Scientist: The target is a bacterial carboxymuconolactone decarboxylase-like domain-containing protein: MTSDLFNSDGYQDRQKWDLGAWPEMYDRLKELRMTVFTAEPGLQLNLMVFTIASQAAGCRHCTAHGAYGLANFGVPIAKVQALWEFADSPMFSPRERAALSFAAAAGSTPRSVTPEHHAELRSHFSDAEVRTLLSAASIAGFMNTYNDSLATVTDQASVDWASQYLAPLGWDVGKHVGQRHEQRLQGPPGT

The starting nanobody, numbered sequentially along its chain, is: QVQLQESGGGLVQAGGSLRLSCAASGSIDDIFAMGWYRQAPGKEREFVATIFKKDYRNYADSVKGRFTISRDNAKNTVYLQMNSLKPEDTAVYYCAVIQLGPGNFFIFVGYWGQGTQVTVSS

The predicted pose of the binder on its target:
């Protein structure tokens, strides 16, 4: 395989097939995400579930976005970096581990959620909270499939952040490369 | 294109209070959340607080119980009430807008204000 073929953007239709080109669907997904991620048990745990399910599904784009979001919403960098070791790391409570064990199973291929995952969820969460966690993992599945199918170009801010904090842990952008739209968080000038 | 204007910074003695304001204007249709971040000299920017569409609020542990974030939807303005200020709260405080952008992005913080200095003397 030559570098020219690898550098060819065989994904020339990704922009026209992106959800941004379907405003009604995009708006409904936006409202769904707002509803789910701000519901109990809370944004941080809901976003951790999204991130773990995304990583389990192999979505590098969604993994970077989930982890970057956790950092931006006040999860310490060390805890974000420890996320993949949630089962053994002392940074995660038994309640968090129950949710993240479920998320890893829900995102895996084939999916491997079991009655034991249900029992652990039941022991730590209300019925409403479990519906939230199921929904966060399901949003991950939807977005993982869509973004992987399109090889959606990961924005430069997310790539820069993930290259600094996730790449030492084995993350890479994979096929999510190409001409990037300017969709990034920038620090203020002169800071 | 979103423009952010912070105000309300200043010099205050430890134990005092300040109220920061941030008005957003421009293309604000896709704002997911607004928030406050701060950066002390020689340190990385750190999260302070965010407020979401249904008034869900999220705070850094270091400010819980002392800071309150709120907003006025009619003015697209977010406020940070800072009570019981400590010298370690000294920083430039930045307002930020978090948008859900095109391309199936879930969350990013897209725009910053110019910042307002808060200095807490001991």
């Amino acid at each position: 395989m030559t570098s020219d073929l690898f550098n060819s953007d065989g994904y020339q239709d990704r922009q026209k097939w992106d959800l941004g080109a379907w405003p009604e669907m995009y708006d409904r997904l936006k409202e769904l995400r707002m509803t789910v991620f701000t519901a109990e048990p809370g944004l941080q745990l809901n976003l951790m579930v999204f991130t773990i399910a995304s990583q389990a599904a192999g979505c590098r784009h969604c993994t970077a976005h989930g982890a970057y979001g956790l950092a931006n919403f006040g999860v310490p960098i060390a805890k974000v970096q420890a996320l993949w070791e949630f089962a053994d790391s002392p940074m995660f409570s038994p309640r968090e581990r129950a949710a993240l064990s479920f998320a890893a199973a829900a995102g895996s291929t084939p999916r491997s959620v079991t009655p034991e995952h249900h029992a652990e969820l039941r022991s730590h969460f209300s019925d409403a909270e479990v519906r939230t966690l199921l929904s966060a993992a399901s949003i991950a599945g939807f977005m993982n499939t869509y973004n992987d199918s399109l090889a959606t170009v990961t924005d430069q801010a997310s790539v820069d952040w993930a290259s600094q904090y996730l790449a030492p842990l084995g993350w890479d952008v994979g096929k999510h490369v190409g001409q990037r739209h300017e969709q990034r968080l920038q620090g203020p000038p002169g800071t | 294109q979103v423009q952010l204007q912070e105000s309300g910074g200043g010099l205050v003695q430890a134990g005092g209070s300040l109220r920061l304001s941030c008005a957003a204007s421009g293309s604000i249709d896709d704002i997911f959340a607004m928030g406050w971040y701060r950066q002390a000299p020689g340190k990385e920017r750190e999260f302070v607080a965010t407020i979401f569409k249904k008034d869900y609020r999220n705070y850094a542990d270091s400010v819980k119980g002392r800071f309150t974030i709120s907003r006025d939807n009619a003015k697209n303005t977010v406020y940070l009430q800072m009570n019981s200020l400590k010298p370690e709260d000294t920083a430039v405080y930045y307002c930020a807008v978090i948008q859900l952008g095109p391309g199936n992005f879930f969350i990013f913080v897209g725009y910053w204000g110019q910042g307002t200095q808060v200095t807490v003397s001991s």

Colleague: Every structure and outcome here is computed, and none is measured.

Scientist: The first mutant changes the nanobody's CDR3: Phe105 to Gly and Val109 to Tyr. Phe105 lies against target His61, His65 and Asp155, and Val109 against Asn72. What happens?

Colleague: Predicted binding is weaker. Gly105 keeps a backbone hydrogen bond to target Arg33, and Tyr109 only grazes Tyr68 and Asn72. Losing the ring's packing may be the cost.

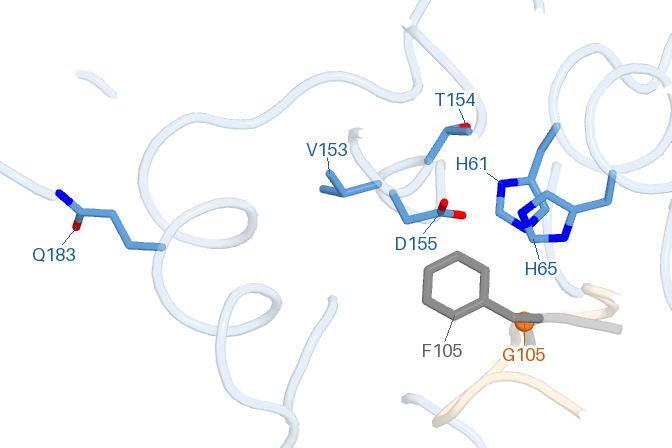
Phe105 to Gly near target His61, His65 and Asp155, with the old side chain gray, the new orange and the target blue. In every panel, a dashed line is a polar contact in that particular model; the text goes by what most predictions agree on, which may be fewer bonds.

Scientist: What about Tyr56 to His in CDR2, with Phe106 to Asp in CDR3? Tyr56 touches target Thr38 and Leu43, hydrogen-bonding to the latter's backbone. Phe106 contacts Arg33, Phe37 and Leu47.

Colleague: The pair underperforms in silico, and the pose shifts. His56 retains only target Thr38. Asp106 bonds to His65 and Arg180 but sits near negative Asp155, probably a poor trade for hydrophobic packing.

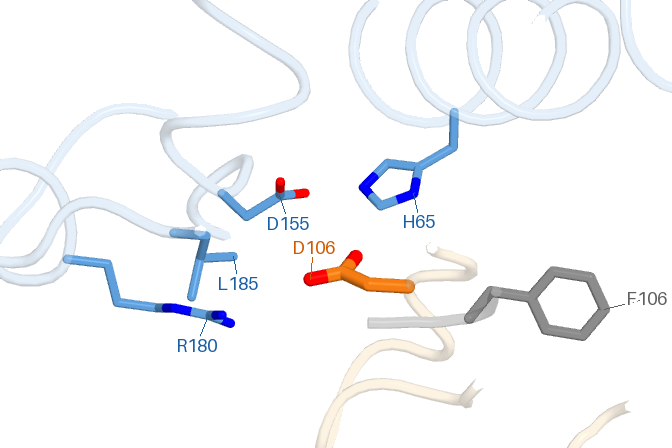
Phe106 to Asp near target His65, Asp155 and Arg180.

Scientist: And Ile98 to Arg with Ile107 to Met? Both CDR3 isoleucines rest on target Phe73.

Colleague: That is predicted to be severely damaging. No reliable pose emerges, so I can only suspect that this greasy spot rejects a charge or needs branched side chains.

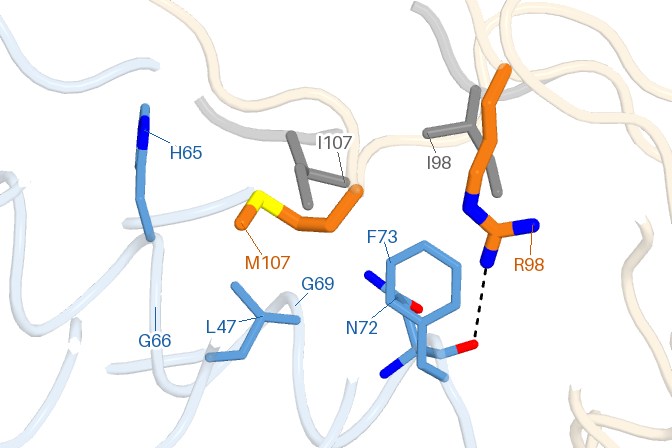
Ile98 to Arg and Ile107 to Met near target Asn72 and Phe73.

Scientist: Next are Asp29 to Tyr, at a CDR1 position without stable contacts, and Tyr56 to Met, beside target Thr38 and Leu43.

Colleague: They are predicted to diminish binding. Tyr29 finds no steady partner. Met56 touches both target residues but lacks tyrosine's hydrogen-bonding hydroxyl, which may matter.

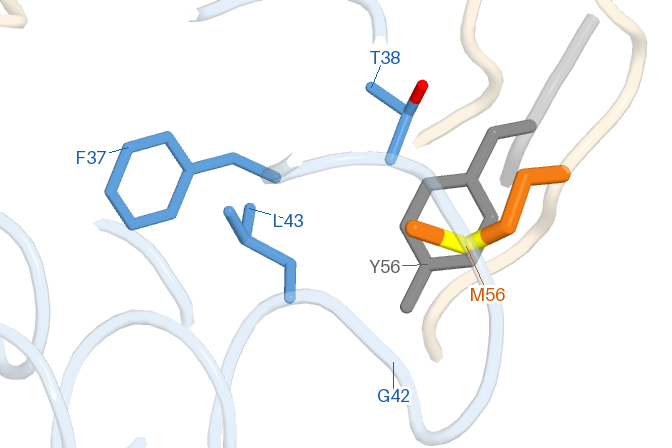
Tyr56 to Met near target Thr38 and Leu43.

Scientist: How about Phe52 to His with Phe106 to Pro? Phe52, in CDR2, spans target Thr38, Leu43 and Phe73, while Phe106 meets Arg33, Phe37 and Leu47.

Colleague: Predicted binding is much weaker. In a shifted pose, His52 keeps only target Thr38, although Pro106 contacts Phe37, Leu47, Phe50 and His65. Polar histidine may cover the hydrophobic patch poorly, and proline may distort the loop.

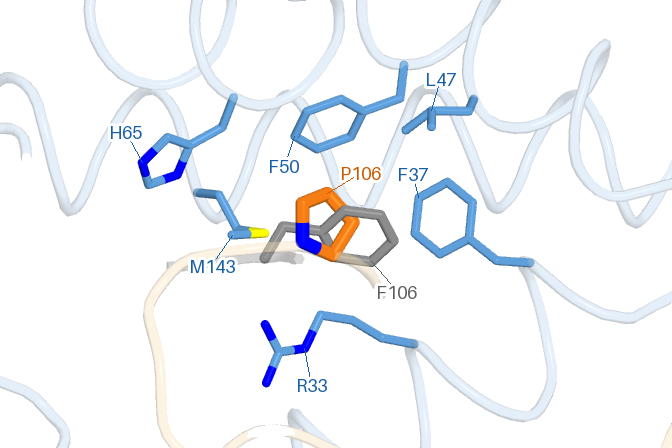
Phe106 to Pro near target Phe37, Leu47, Phe50 and His65.

Scientist: Consider Tyr56 to Lys, at target Thr38 and Leu43, with Pro102 to Val, where CDR3 has no steady contact.

Colleague: This mutant underperforms in silico. Val102 gains nothing, and Lys56 loses target Leu43 altogether, again suggesting that tyrosine's packing and hydrogen bond help.

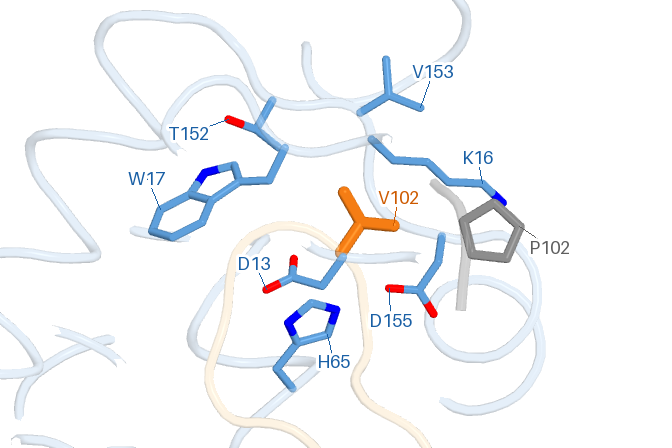
Pro102 to Val near target Lys16, Trp17 and Asp155.

Scientist: What does Asn58 to Phe do alone? This CDR2 asparagine hydrogen-bonds to the backbone of target Phe73.

Colleague: It is predicted to boost binding, and the mutant becomes the parent. Phe58 lies against target Leu43, Gln44 and Phe73. Covering that largely hydrophobic surface apparently outweighs the lost hydrogen bond.

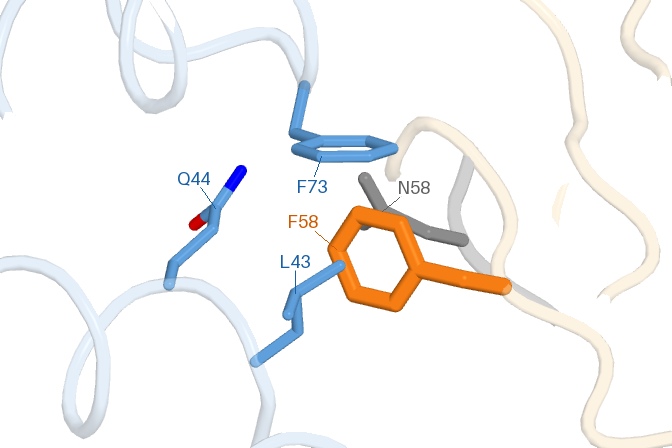
Asn58 to Phe near target Leu43, Gln44 and Phe73.

Scientist: Now Lys54 to Asn in CDR2, with Val109 to Tyr. In this parent, Lys54 forms a salt bridge with target Glu31, and Val109 just brushes Leu185.

Colleague: The combination outperforms in silico and carries forward. Asn54 touches target Met34 and hydrogen-bonds to Thr38, while Tyr109 has no stable contact. The shorter polar side chain may fit this helix better, though the substitutions' effects aren't separable.

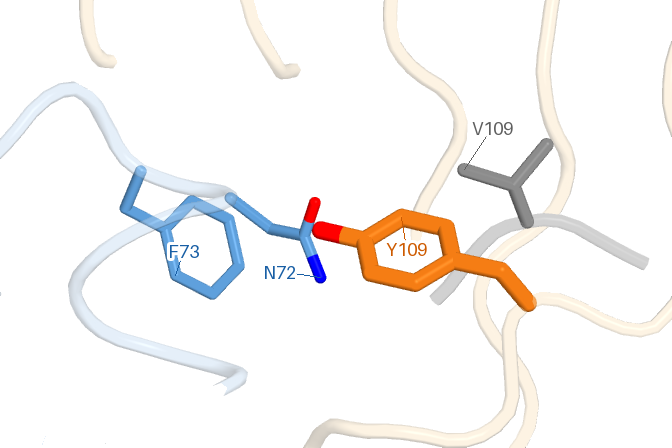
Val109 to Tyr near target Asn72 and Phe73.

Scientist: And Asp30 to Asn with Asn104 to Asp? Asp30, in CDR1, pairs with target Lys30. Asn104, in CDR3, now hydrogen-bonds to His65 and, through its backbone, Arg33.

Colleague: Predicted binding is stronger, so this is the new parent. Asn30 hardly reaches target Lys30, but Asp104 gains a salt bridge to Arg180 and a hydrogen bond to His61. Those plausibly offset the lost charge pair and repulsion from nearby Asp155.

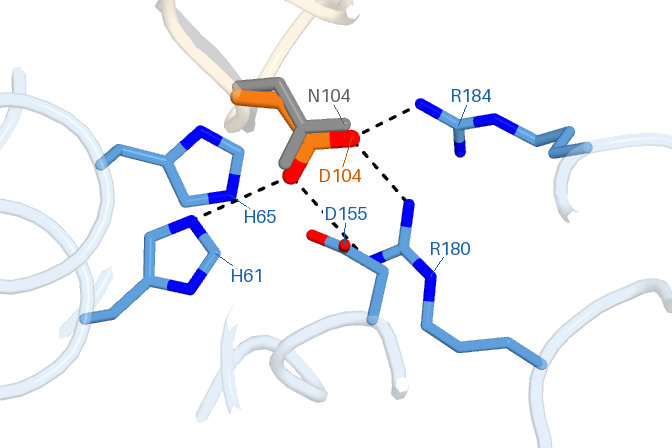
Asn104 to Asp near target His61, His65, Asp155 and Arg180.

Scientist: What of Tyr56 to Asn with Phe105 to Tyr? Tyr56 still holds target Thr38 and Leu43. Phe105 now sits among Arg33, Phe37, Leu47, Phe50 and Met143.

Colleague: They are predicted to diminish binding sharply. Asn56 hydrogen-bonds to target Thr38 but loses Leu43. Tyr105 picks up Leu29 and gives up Phe37 and Leu47, perhaps because its hydroxyl suits this oily pocket poorly.

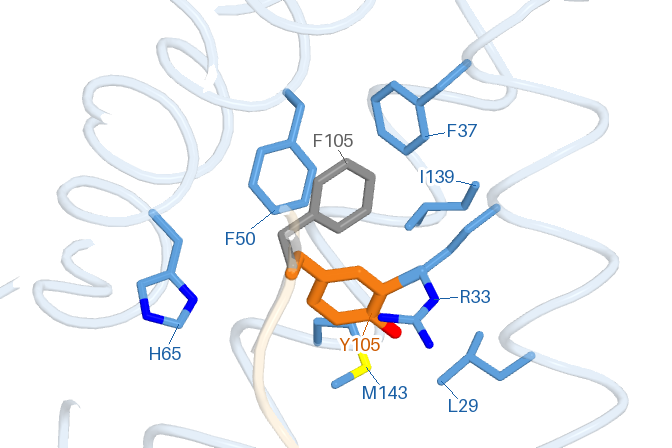
Phe105 to Tyr near target Leu29, Phe37, Phe50 and Met143.

Scientist: Thr50 in CDR2 contacts target Phe73. What follows from Thr50 to Asp?

Colleague: That alone is predicted to be highly damaging. Asp50 still touches target Phe73, and the nanobody's Tyr56 loses its hydrogen bond. Burying a negative charge against an aromatic ring is probably costly.

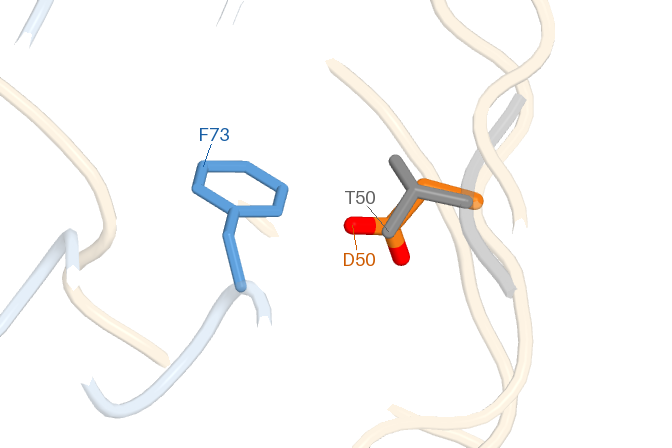
Thr50 to Asp beside target Phe73.

Scientist: Take Pro102 to Leu with Gly110 to Thr, both in CDR3. Pro102 now lies against target Asp18, Leu19, Gly20 and Tyr26, while Gly110 skims Qln186.

Colleague: Predicted binding is weaker. Leu102 only grazes target Gly20, and Thr110 hardly touches Leu185 and Gln186. The nanobody's Gly101 and Gly103 lose backbone hydrogen bonds, so proline may help shape the loop.

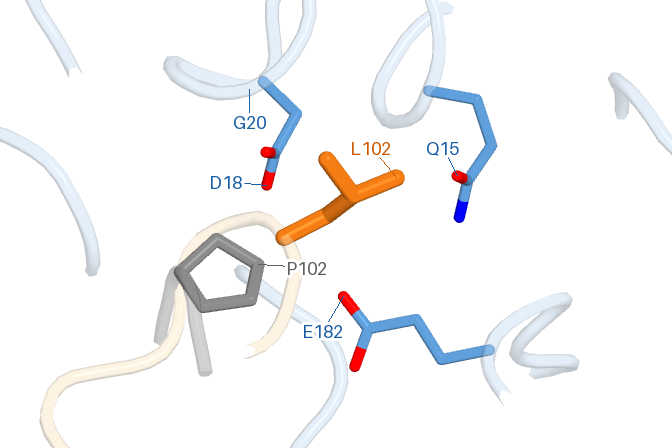
Pro102 to Leu near target Asp18 and Gly20.

Scientist: And Tyr111 to Ser? This CDR3 tyrosine scarcely reaches target Gln186.

Colleague: It is predicted to be tolerated, with about the same result, and the parent stays. Ser111 has no steady contact, so the ring probably contributes little.

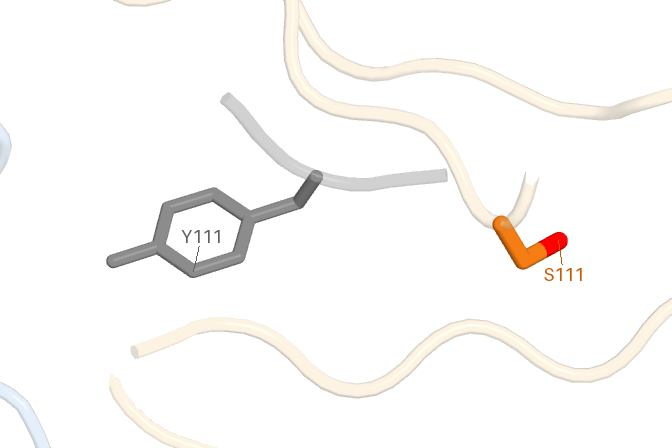
Tyr111 to Ser, with no target residue close enough to draw.

Scientist: How about Phe106 to Ala with Gly110 to Trp? Phe106 now covers target Leu43, Leu47 and Phe73, and Gly110 skims Gln186.

Colleague: The mutant underperforms in silico. The pose shifts, with Trp110 reaching target Tyr68, Asn72 and Phe73, while Ala106 makes only glancing contacts. The added ring seemingly cannot replace the one removed.

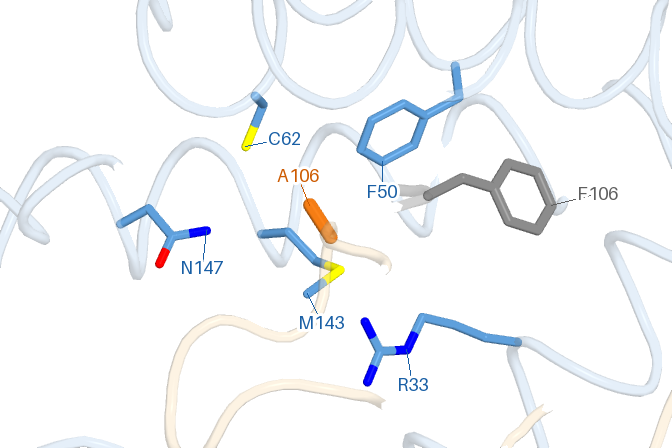
Phe106 to Ala near target Arg33, Cys62, Met143 and Asn147.

Scientist: What about Phe52 to Leu with Phe105 to Gly? Phe52 spans target Thr38, Leu43 and Phe73, and Phe105 occupies the pocket around Phe37, Phe50 and Met143.

Colleague: Predicted binding is far weaker. Leu52 just brushes target Thr38, Gly105 makes only a backbone hydrogen bond to Arg33, and the nanobody's Asp104 loses its salt bridge. Both hydrophobic sites are likely left underfilled.

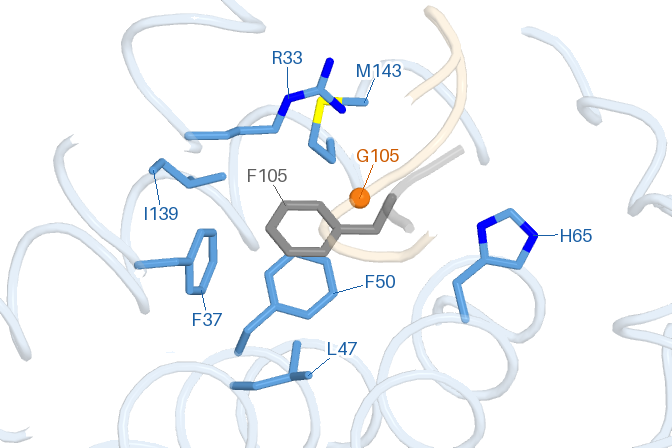
Phe105 to Gly near target Phe37, Leu47, Phe50 and Met143.

Scientist: And Tyr56 to Leu with Asp104 to Trp? Tyr56 holds target Thr38 and Leu43, while Asp104 bonds to His61 and Arg180.

Colleague: These are predicted to be very damaging. Leu56 keeps only target Thr38. Trp104 contacts Leu19, Tyr26, Leu29, Phe142 and Met143, yet that packing apparently cannot repay the polar bonds lost at both positions.

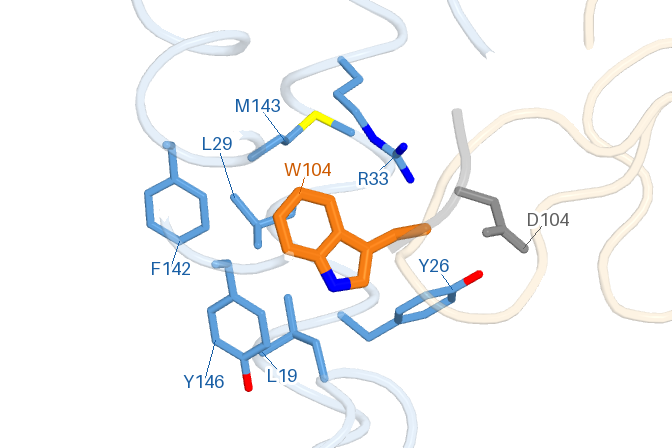
Asp104 to Trp near target Leu19, Tyr26, Phe142 and Met143.

Scientist: Which design comes out best overall?

Colleague: The one carrying Asp30 to Asn, Lys54 to Asn, Asn58 to Phe, Asn104 to Asp and Val109 to Tyr. It far outperforms the start in silico, with a confidently predicted interface: QVQLQESGGGLVQAGGSLRLSCAASGSIDNIFAMGWYRQAPGKEREFVATIFKNDYRFYADSVKGRFTISRDNAKNTVYLQMNSLKPEDTAVYYCAVIQLGPGDFFIFYGYWGQGTQVTVSS

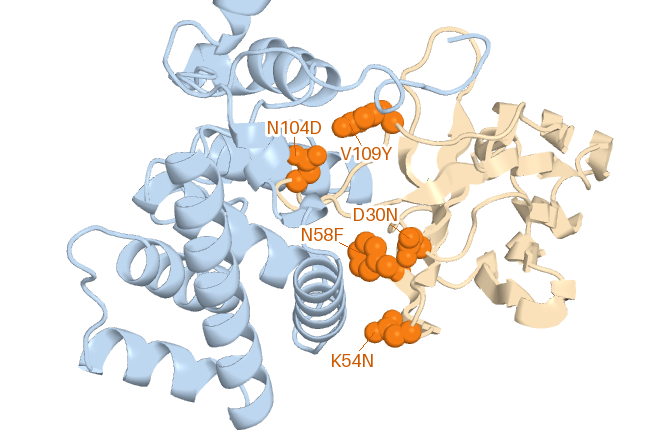
The final complex, with the target pale blue, the nanobody pale orange and substituted side chains as orange spheres.

Scientist: So what does this target want from a binder?

Colleague: The predictions favor hydrophobic cover for target Leu43 and Phe73, supplied by the nanobody's Phe52, Phe58 and Phe106, with uncharged Thr50 and Ile98 alongside. They also favor Phe105 in the pocket around target Phe37, Phe50 and Met143, and Pro102 at the CDR3 tip.

Polar groups seem to help where they have partners: Tyr56 with the target's Leu43 backbone, Asn54 with Thr38, and Asp104 with His61 and Arg180. Position 111 looks permissive.

The predictions argue against charge beside target Phe73, shrinking the nanobody's contacting phenylalanines, and replacing Tyr56. Most of this comes from paired substitutions, so the firmest lessons are to choose Phe at 58 and avoid Asp at 50.